The target is an intracellular sulfur oxidation DsrE/DsrF family protein from Pseudomonadota.

Target sequence: MTQDTQRPTLKVILHAPTAEAFERARSNATNLKRAAPDADVRIVANAQAVAAALDTAPSDLDALTWVCPNTLSRIGRDNREPLEVLDGPAVIEMARMQQAGWIYIRA

Starting minibinder sequence: DPEDLADEMYEMTPEEQVKNIEENPEEWKAVGQKFMKDLSDSGKISIEELGALFQRQFGSEEAAEAFLKVLS

Co-folded model of the target and the binder:
Amino acid sequence: MTQDTQRPTLKVILHAPTAEAFERARSNATNLKRAAPDADVRIVANAQAVAAALDTAPSDLDALTWVCPNTLSRIGRDNREPLEVLDGPAVIEMARMQQAGWIYIRA
Amino acid sequence: DPEDLADEMYEMTPEEQVKNIEENPEEWKAVGQKFMKDLSDSGKISIEELGALFQRQFGSEEAAEAFLKVLS
Repeated sequence: MTQDTQRPTLKVILHAPTAEAFERARSNATNLKRAAPDADVRIVANAQAVAAALDTAPSDLDALTWVCPNTLSRIGRDNREPLEVLDGPAVIEMARMQQAGWIYIRA
Repeated sequence: DPEDLADEMYEMTPEEQVKNIEENPEEWKAVGQKFMKDLSDSGKISIEELGALFQRQFGSEEAAEAFLKVLS
């Protein structure tokens, strides 16, 4: 029997590289937070999903949605609050998150 | 631009990914070198670990094998 005074939380990347994957990632995030309320969940949008995130109506999921700054620059668009902007290109930042113990799920 | 090349892969089938890597080996070697440089602050990353990372993010075992050949 495991003695556990503080359960480790799940840390999950839901990666969306397309508009279709972005819609699935939002459904996945809702379901994951319901099933594991303590989970730390981030939607990471790059490529075509960044425009989708910017264009979608504001949602409670926006605060856990992170957009790629390289993609923002490439498409000439500004972020909208409260979407978060990754510190660097999404591929690299997701790799760093996985090295730090985040579970990667491609939506 | 290495990040732009990586983004294009998400729109390809596994067969298209392999063809792209095999036809553009110098470009993909540069991608791998940039990933290794950018990830080095977390400790060393082996070529094997880089291949596993590539396979997870792009979803193709065949493309990961082609990518590893370019780096070797």

Every structure and every effect on binding described here is predicted by computation rather than measured.

Q: What happens to predicted affinity for the target when E11R+I45V is introduced into the binder?

A: Predicted affinity holds about steady, and the starting design remains the baseline. The mutations reverse a charge in the binder's first helix and shorten a hydrophobic loop residue. Neither design can be placed reliably on the target, so there are no contacts to compare.

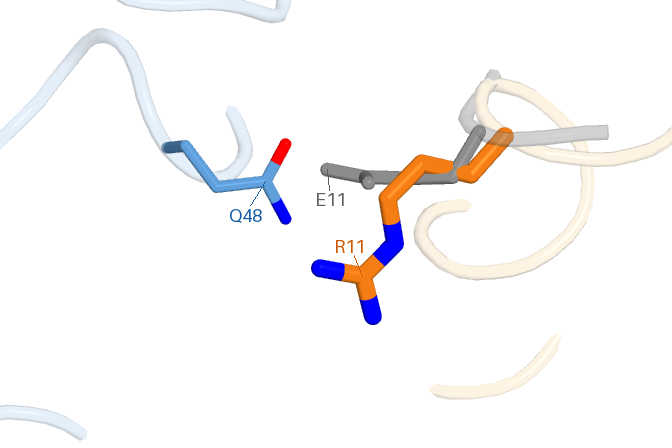
Binder mutation E11R is shown with target Q48, with the old side chain in gray, the new one in orange and the target residue in blue. Only one of the repeated predictions is pictured each time, with dashes for its possible hydrogen bonds; the discussion ignores those that don't recur across predictions.

Q: Should D4E be avoided?

A: Not necessarily; it is predicted to be neutral, and the baseline stays. The mutation keeps a negative charge in helix 1 and extends its reach by one carbon, but the binder still has no dependable docked position.

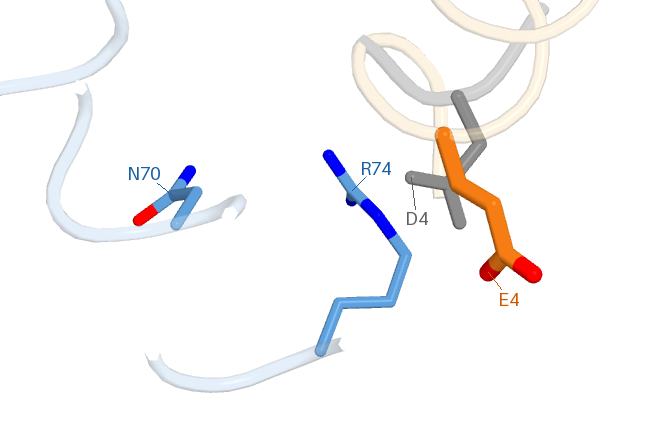
Binder mutation D4E is shown with target N70 and R74.

Q: Describe the change in predicted affinity resulting from Y10D+R56S.

A: Predicted affinity falls, and the variant is set aside. The binder trades an aromatic ring in helix 1 for a short acid, and a long cation in helix 4 for a small polar group. With placement uncertain before and after, contacts cannot say which loss matters.

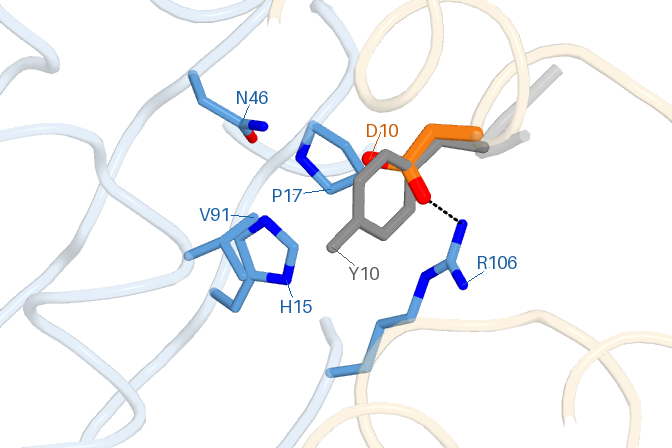
Binder mutation Y10D is shown with target H15, P17, N46, V91 and R106.

Q: True or false: D1S makes the design a weaker predicted binder of the target.

A: False, it becomes a stronger predicted binder, and D1S enters the baseline. The binder now takes up a defined position on the target, although its new N-terminal serine makes no consistent contact. Removing a negative charge from the acidic start of the chain may help, but no direct interaction explains the gain.

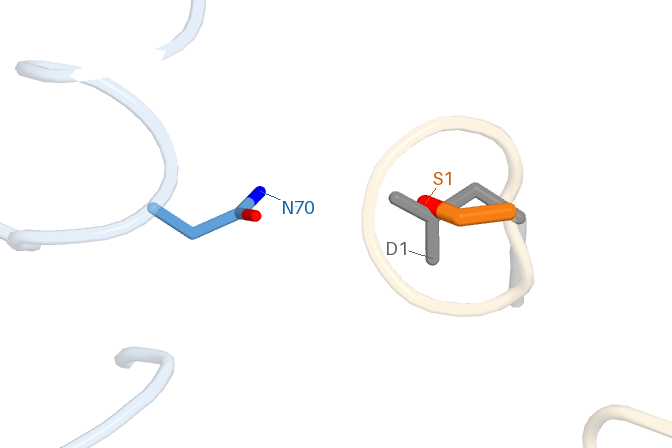
Binder mutation D1S is shown with target N70.

Q: What happens to modelled affinity when F35V is introduced?

A: Modelled affinity falls sharply, so the baseline keeps F35. This helix 3 phenylalanine rests against target V91 and I92, and with valine in its place the binder no longer docks convincingly. Valine is also hydrophobic, but is probably too short to cover that nonpolar patch.

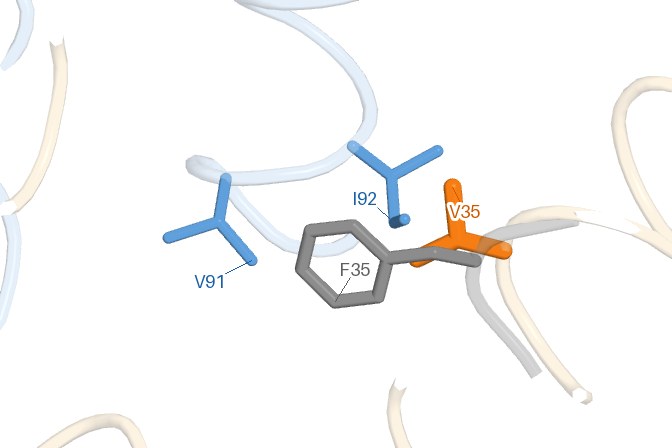
Binder mutation F35V is laid onto the earlier design's pose, with target V91 and I92.

Q: Should E3F be avoided?

A: No, it greatly boosts predicted binding and joins D1S in the baseline. The glutamate in helix 1 touches only target P89, whereas phenylalanine lies against N70, P89, V91 and I92. A broad, uncharged ring plausibly suits this largely hydrophobic surface better than a carboxylate, which is costly to strip of water.

Nearby polar contacts also rearrange. Binder S1 gains a hydrogen bond to target N70. Binder D7 exchanges its hydrogen bond to target N46 for one to the A47 backbone and settles against target R74, which loses its salt bridge to binder D4.

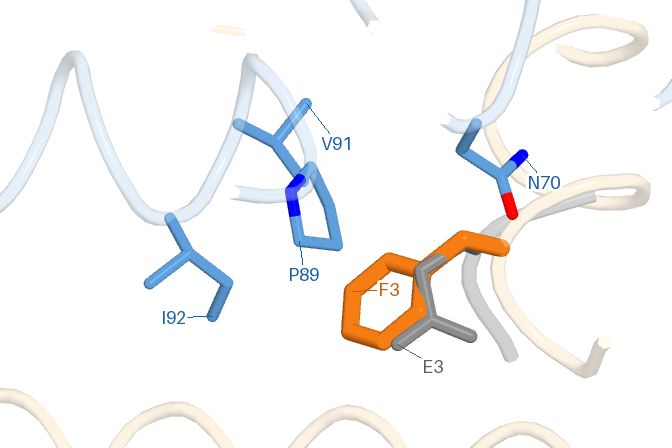
Binder mutation E3F is shown with target N70, P89, V91 and I92.

Q: Describe the change in predicted affinity resulting from R56A+Q57L.

A: Predicted affinity falls steeply, and the baseline stands. In helix 4, binder R56 hydrogen-bonds to target Q98 and leans on Y104, while alanine only grazes target Y104 and R106. At binder position 57, leucine keeps contact with target V91, Y104 and R106, but gives up glutamine's hydrogen bond to the V91 backbone and its contact with M94. Either mutation, or both, could be responsible.

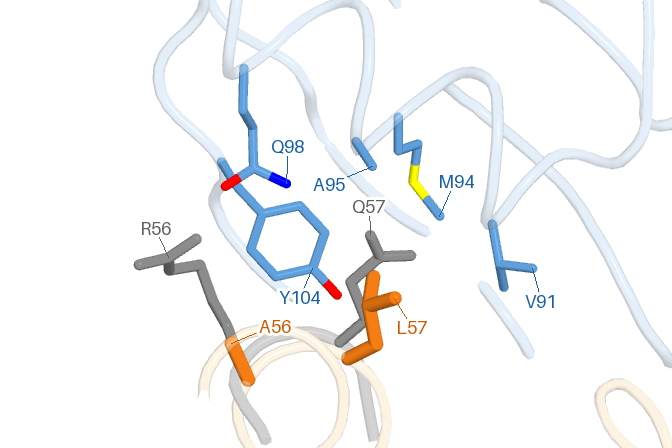
Binder mutations R56A+Q57L are shown with target V91, M94, A95, Q98 and Y104.

Q: True or false: D41R weakens computed binding to the target.

A: False; computed binding barely shifts, and the baseline is unchanged. Binder D41 forms a salt bridge with target R96, and arginine replaces it with two positive charges close together. That looks costly, but this loop site may be exposed enough for water to screen both attraction and repulsion.

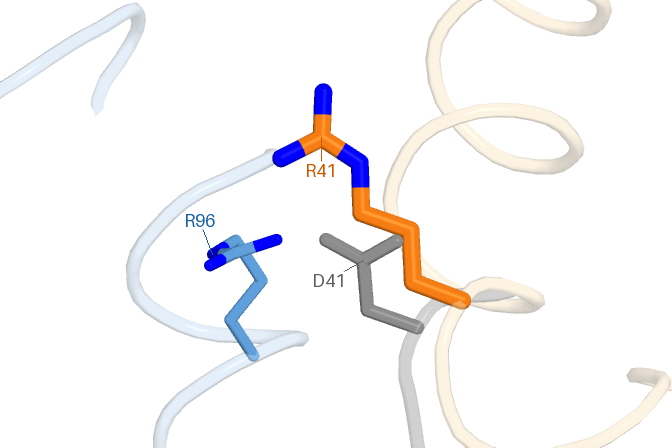
Binder mutation D41R is shown with target R96.

Q: What happens to expected affinity when E11S+L39H is introduced?

A: Expected affinity stays about level, and neither mutation is kept. Binder E11 hydrogen-bonds to target Q48, while serine finds no lasting partner. Binder L39, in helix 3, sits against target A95, R96 and Q99, while histidine merely brushes R96.

Other contacts shift both ways. For example, binder D4 regains its salt bridge with target R74, and binder A6 meets target V91 as binder F35 leaves it. The gains may offset the losses.

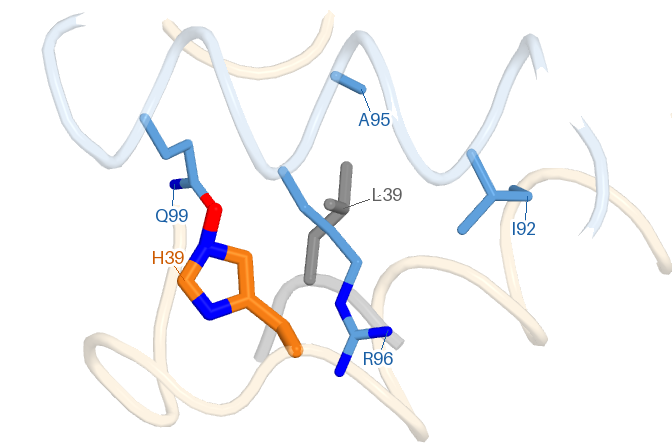
Binder mutation L39H is shown with target I92, A95, R96 and Q99.

Q: Should L39F+I45F be avoided?

A: Yes, predicted binding drops, so the baseline stays. Binder F39 meets the same target residues as leucine does, A95, R96 and Q99, and F45 in the binder's loop only skims target Q99. Meanwhile, binder D38 loses contact with target I92 and R96, and binder Q57 with target M94. The added bulk may displace neighbors while offering little in return.

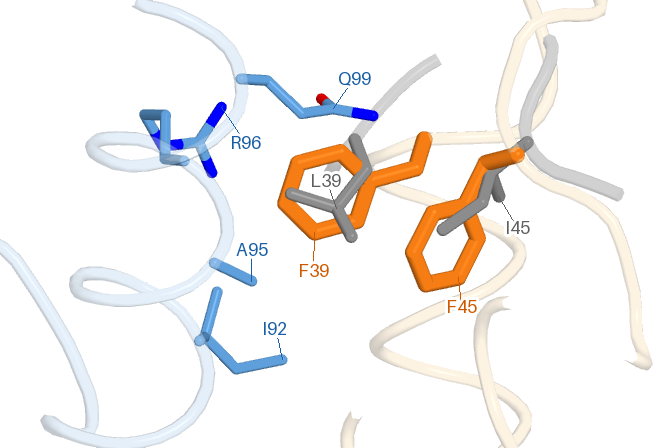
Binder mutations L39F+I45F are shown with target I92, A95, R96 and Q99.

Q: Describe the change in predicted affinity resulting from F3L.

A: Predicted affinity falls a long way, and the baseline retains F3. Leucine still touches target P89 but no longer reaches N70, V91 or I92. The hydrogen bonds from binder S1 to target N70 and from binder D7 to the target A47 backbone also go, as does the contact of binder K34 with target I92. This single mutation suggests that hydrophobicity alone is insufficient here, and that the ring's size and flat shape matter.

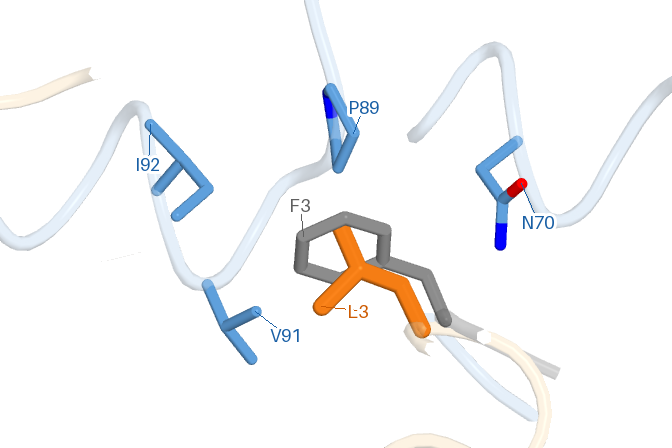
Binder mutation F3L is shown with target N70, P89, V91 and I92.

Q: True or false: F3I+K34V makes the design a weaker predicted binder.

A: True, it is predicted to be weaker and is not carried forward. Isoleucine touches the same target residues as phenylalanine, though perhaps less snugly. In helix 3, binder K34 lies against target I92, which the shorter valine hardly reaches. Polar contacts are reshuffled too: among them, binder S1 loses target N70, while the backbone of binder F58 gains a hydrogen bond to target R106. The cost cannot be assigned to either mutation alone.

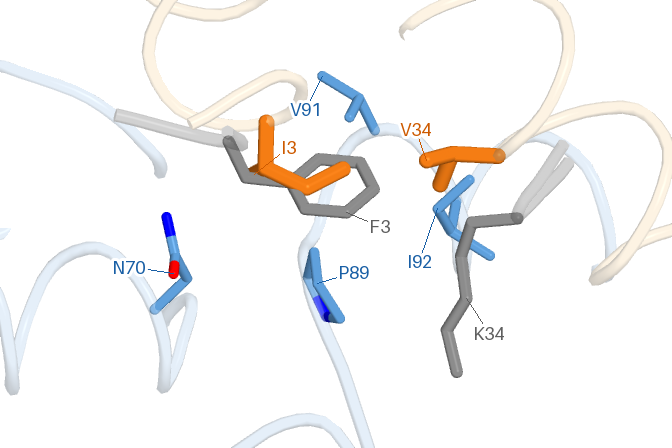
Binder mutations F3I+K34V are shown with target N70, P89, V91 and I92.

Q: What happens to computed affinity when Y10W is introduced?

A: Computed affinity falls, so Y10 stays in the baseline. This helix 1 tyrosine fits against target H15, P17 and R106. Tryptophan keeps H15 and P17 but swaps R106 for V91, and binder D7 loses its hydrogen bond to the target A47 backbone. The larger ring system probably sits differently enough to disturb its surroundings.

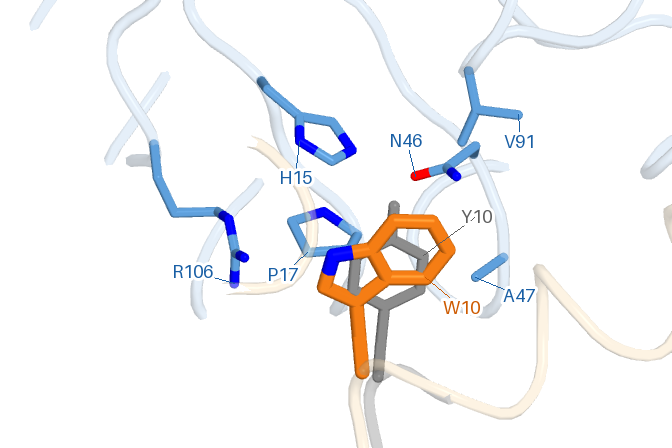
Binder mutation Y10W is shown with target H15, P17, N46, A47, V91 and R106.

Q: Should Y10A+Q57V be avoided?

A: Yes, modelled binding drops heavily, and the baseline holds. The variant has no reliable placement on the target. Alanine removes the ring that meets target H15, P17 and R106. Valine cannot reproduce glutamine's side-chain hydrogen bond to the target V91 backbone, and its branched shape is less favorable in a helix. Both changes may contribute.

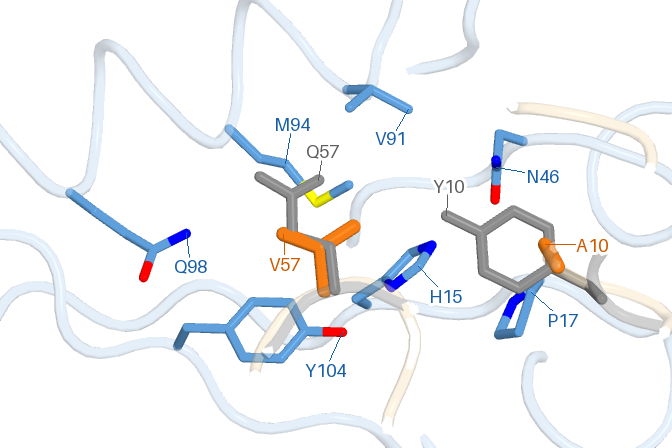
Binder mutations Y10A+Q57V are shown with target H15, P17, N46, V91, M94, Q98 and Y104.

Q: Describe the change in predicted affinity resulting from Q57L+F58I.

A: Predicted affinity rises, and both helix 4 mutations enter the baseline. Binder L57 gives up the hydrogen bonds to target V91 and R106, but nestles against V91, M94, Y104 and now A95, a surface well suited to a nonpolar side chain. Binder I58 touches target V91, as phenylalanine does.

Elsewhere, binder Y10 gains a hydrogen bond to target N46 and contact with A47, and the binder D7 backbone bonds to target Q48. Binder F3 and F35 lose target N70 and A95, respectively. The pair may let the helices seat better, though neither mutation earns the credit alone. Because Q57L is tolerated here, R56A becomes the likelier cause of the drop with R56A+Q57L.

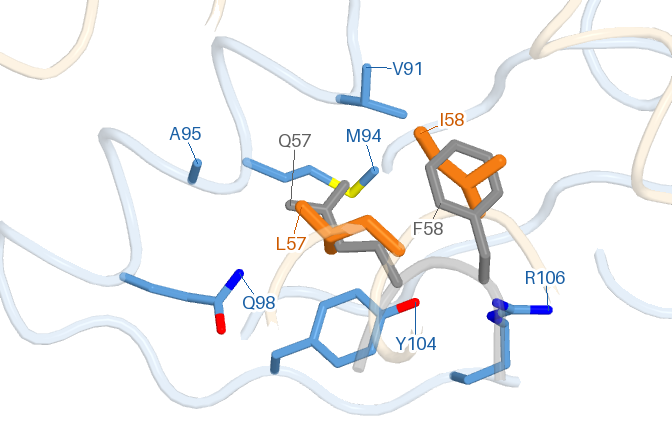
Binder mutations Q57L+F58I are shown with target V91, M94, A95, Q98, Y104 and R106.

Q: True or false: F3Y+S42N weakens expected binding to the target.

A: True, expected binding weakens, and the baseline is kept. Tyrosine holds on to target P89 and I92 but loses V91, possibly because its hydroxyl is awkward to bury. In the binder's loop, S42 hydrogen-bonds to target Q99, whereas asparagine makes only glancing contact with R96 and Q99. Binder S1 and D7 also lose hydrogen bonds, and new contacts, including a salt bridge from binder D4 to target R74, apparently fail to compensate. Either mutation could be at fault.

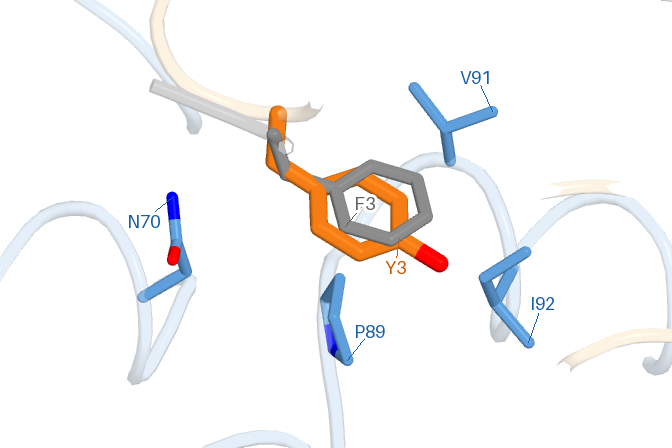
Binder mutation F3Y is shown with target N70, P89, V91 and I92.

Q: What happens to predicted affinity when Y10D+D38E is introduced?

A: Predicted affinity plunges, and the variant, which no longer settles into a clear position, is dropped. In the baseline, binder Y10 contacts target H15, P17, A47 and R106 and hydrogen-bonds to N46, a span that aspartate is unlikely to cover. Binder D38, in helix 3, touches target I92 and bonds through its backbone to target R96, so lengthening it may also matter. Still, every variant that replaces binder Y10 fares worse.

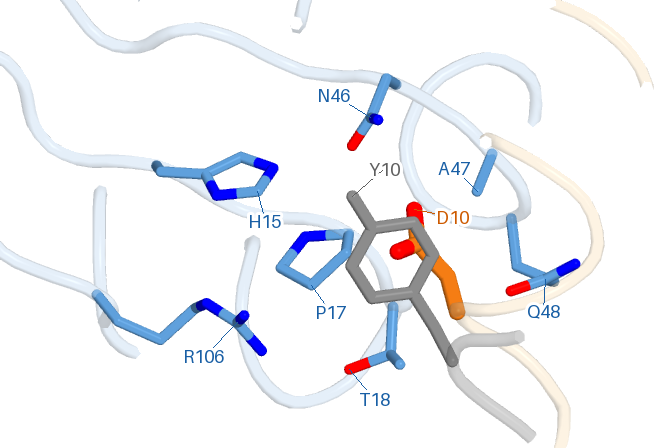
Binder mutation Y10D is laid onto the earlier design's pose, with target H15, P17, T18, N46, A47, Q48 and R106.

Q: Should R56Y be avoided?

A: Yes, computed binding drops severely, and the baseline keeps R56. This arginine hydrogen-bonds to target Q98 and lies along Y104, while its backbone bonds to target Y104 and R106. With tyrosine, no trustworthy docked arrangement emerges. A rigid ring presumably cannot match arginine's flexible stem and hydrogen-bonding tip, which fits the poor results of the variants carrying R56S and R56A.

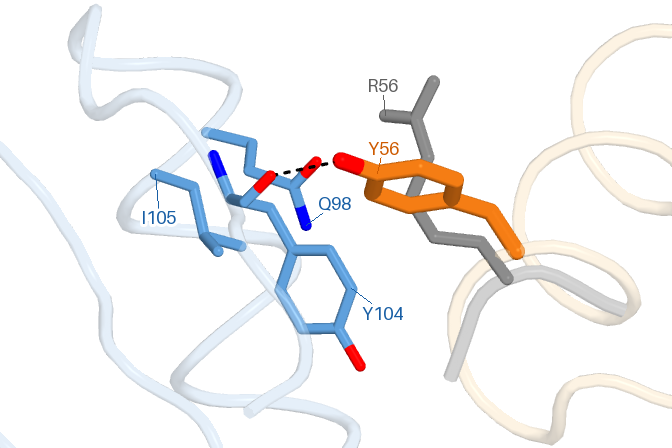
Binder mutation R56Y is shown with target Q98, Y104 and I105.

The best design overall carries D1S+E3F+Q57L+F58I. It ranks far above the start in predicted binding, and its interface is modelled with confidence.

Final sequence: SPFDLADEMYEMTPEEQVKNIEENPEEWKAVGQKFMKDLSDSGKISIEELGALFQRLIGSEEAAEAFLKVLS

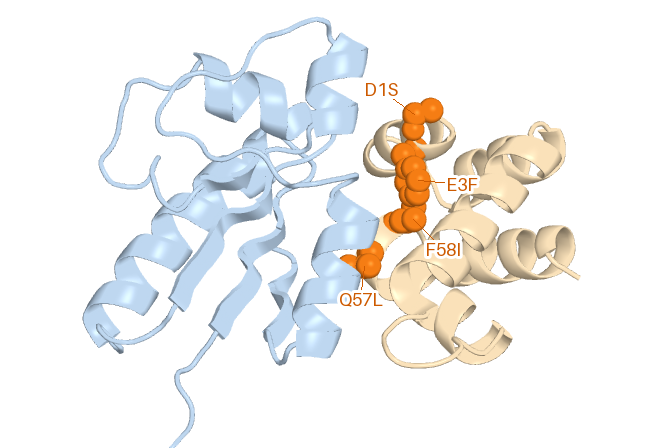
The whole final complex is shown with the target in pale blue, the binder in pale orange and the side chains that differ from the start as orange spheres.

The predictions favor a binder that covers the target's hydrophobic patch of P89, V91, I92, M94 and A95. Phenylalanine is preferred at binder positions 3 and 35, and the aliphatic pair L57 and I58 completes the cover from helix 4. Beside that patch, they favor tyrosine at binder position 10, against target H15, P17 and N46, and arginine at position 56, against target Q98 and Y104. Serine is preferred to aspartate at position 1. In the final model, binder S1, D4 and D7 form a polar rim along target N70, T71 and R74, and binder S42 bonds to target Q99.

On the same predictions, the binder changes to avoid are shrinking F3 or F35, putting an acid at position 3, replacing Y10 or R56 even with another large residue, and adding bulk at positions 39 and 45 together. The charge at position 41 matters little, so well-fitted side chains on and around the hydrophobic patch appear more valuable than that loop's salt bridge.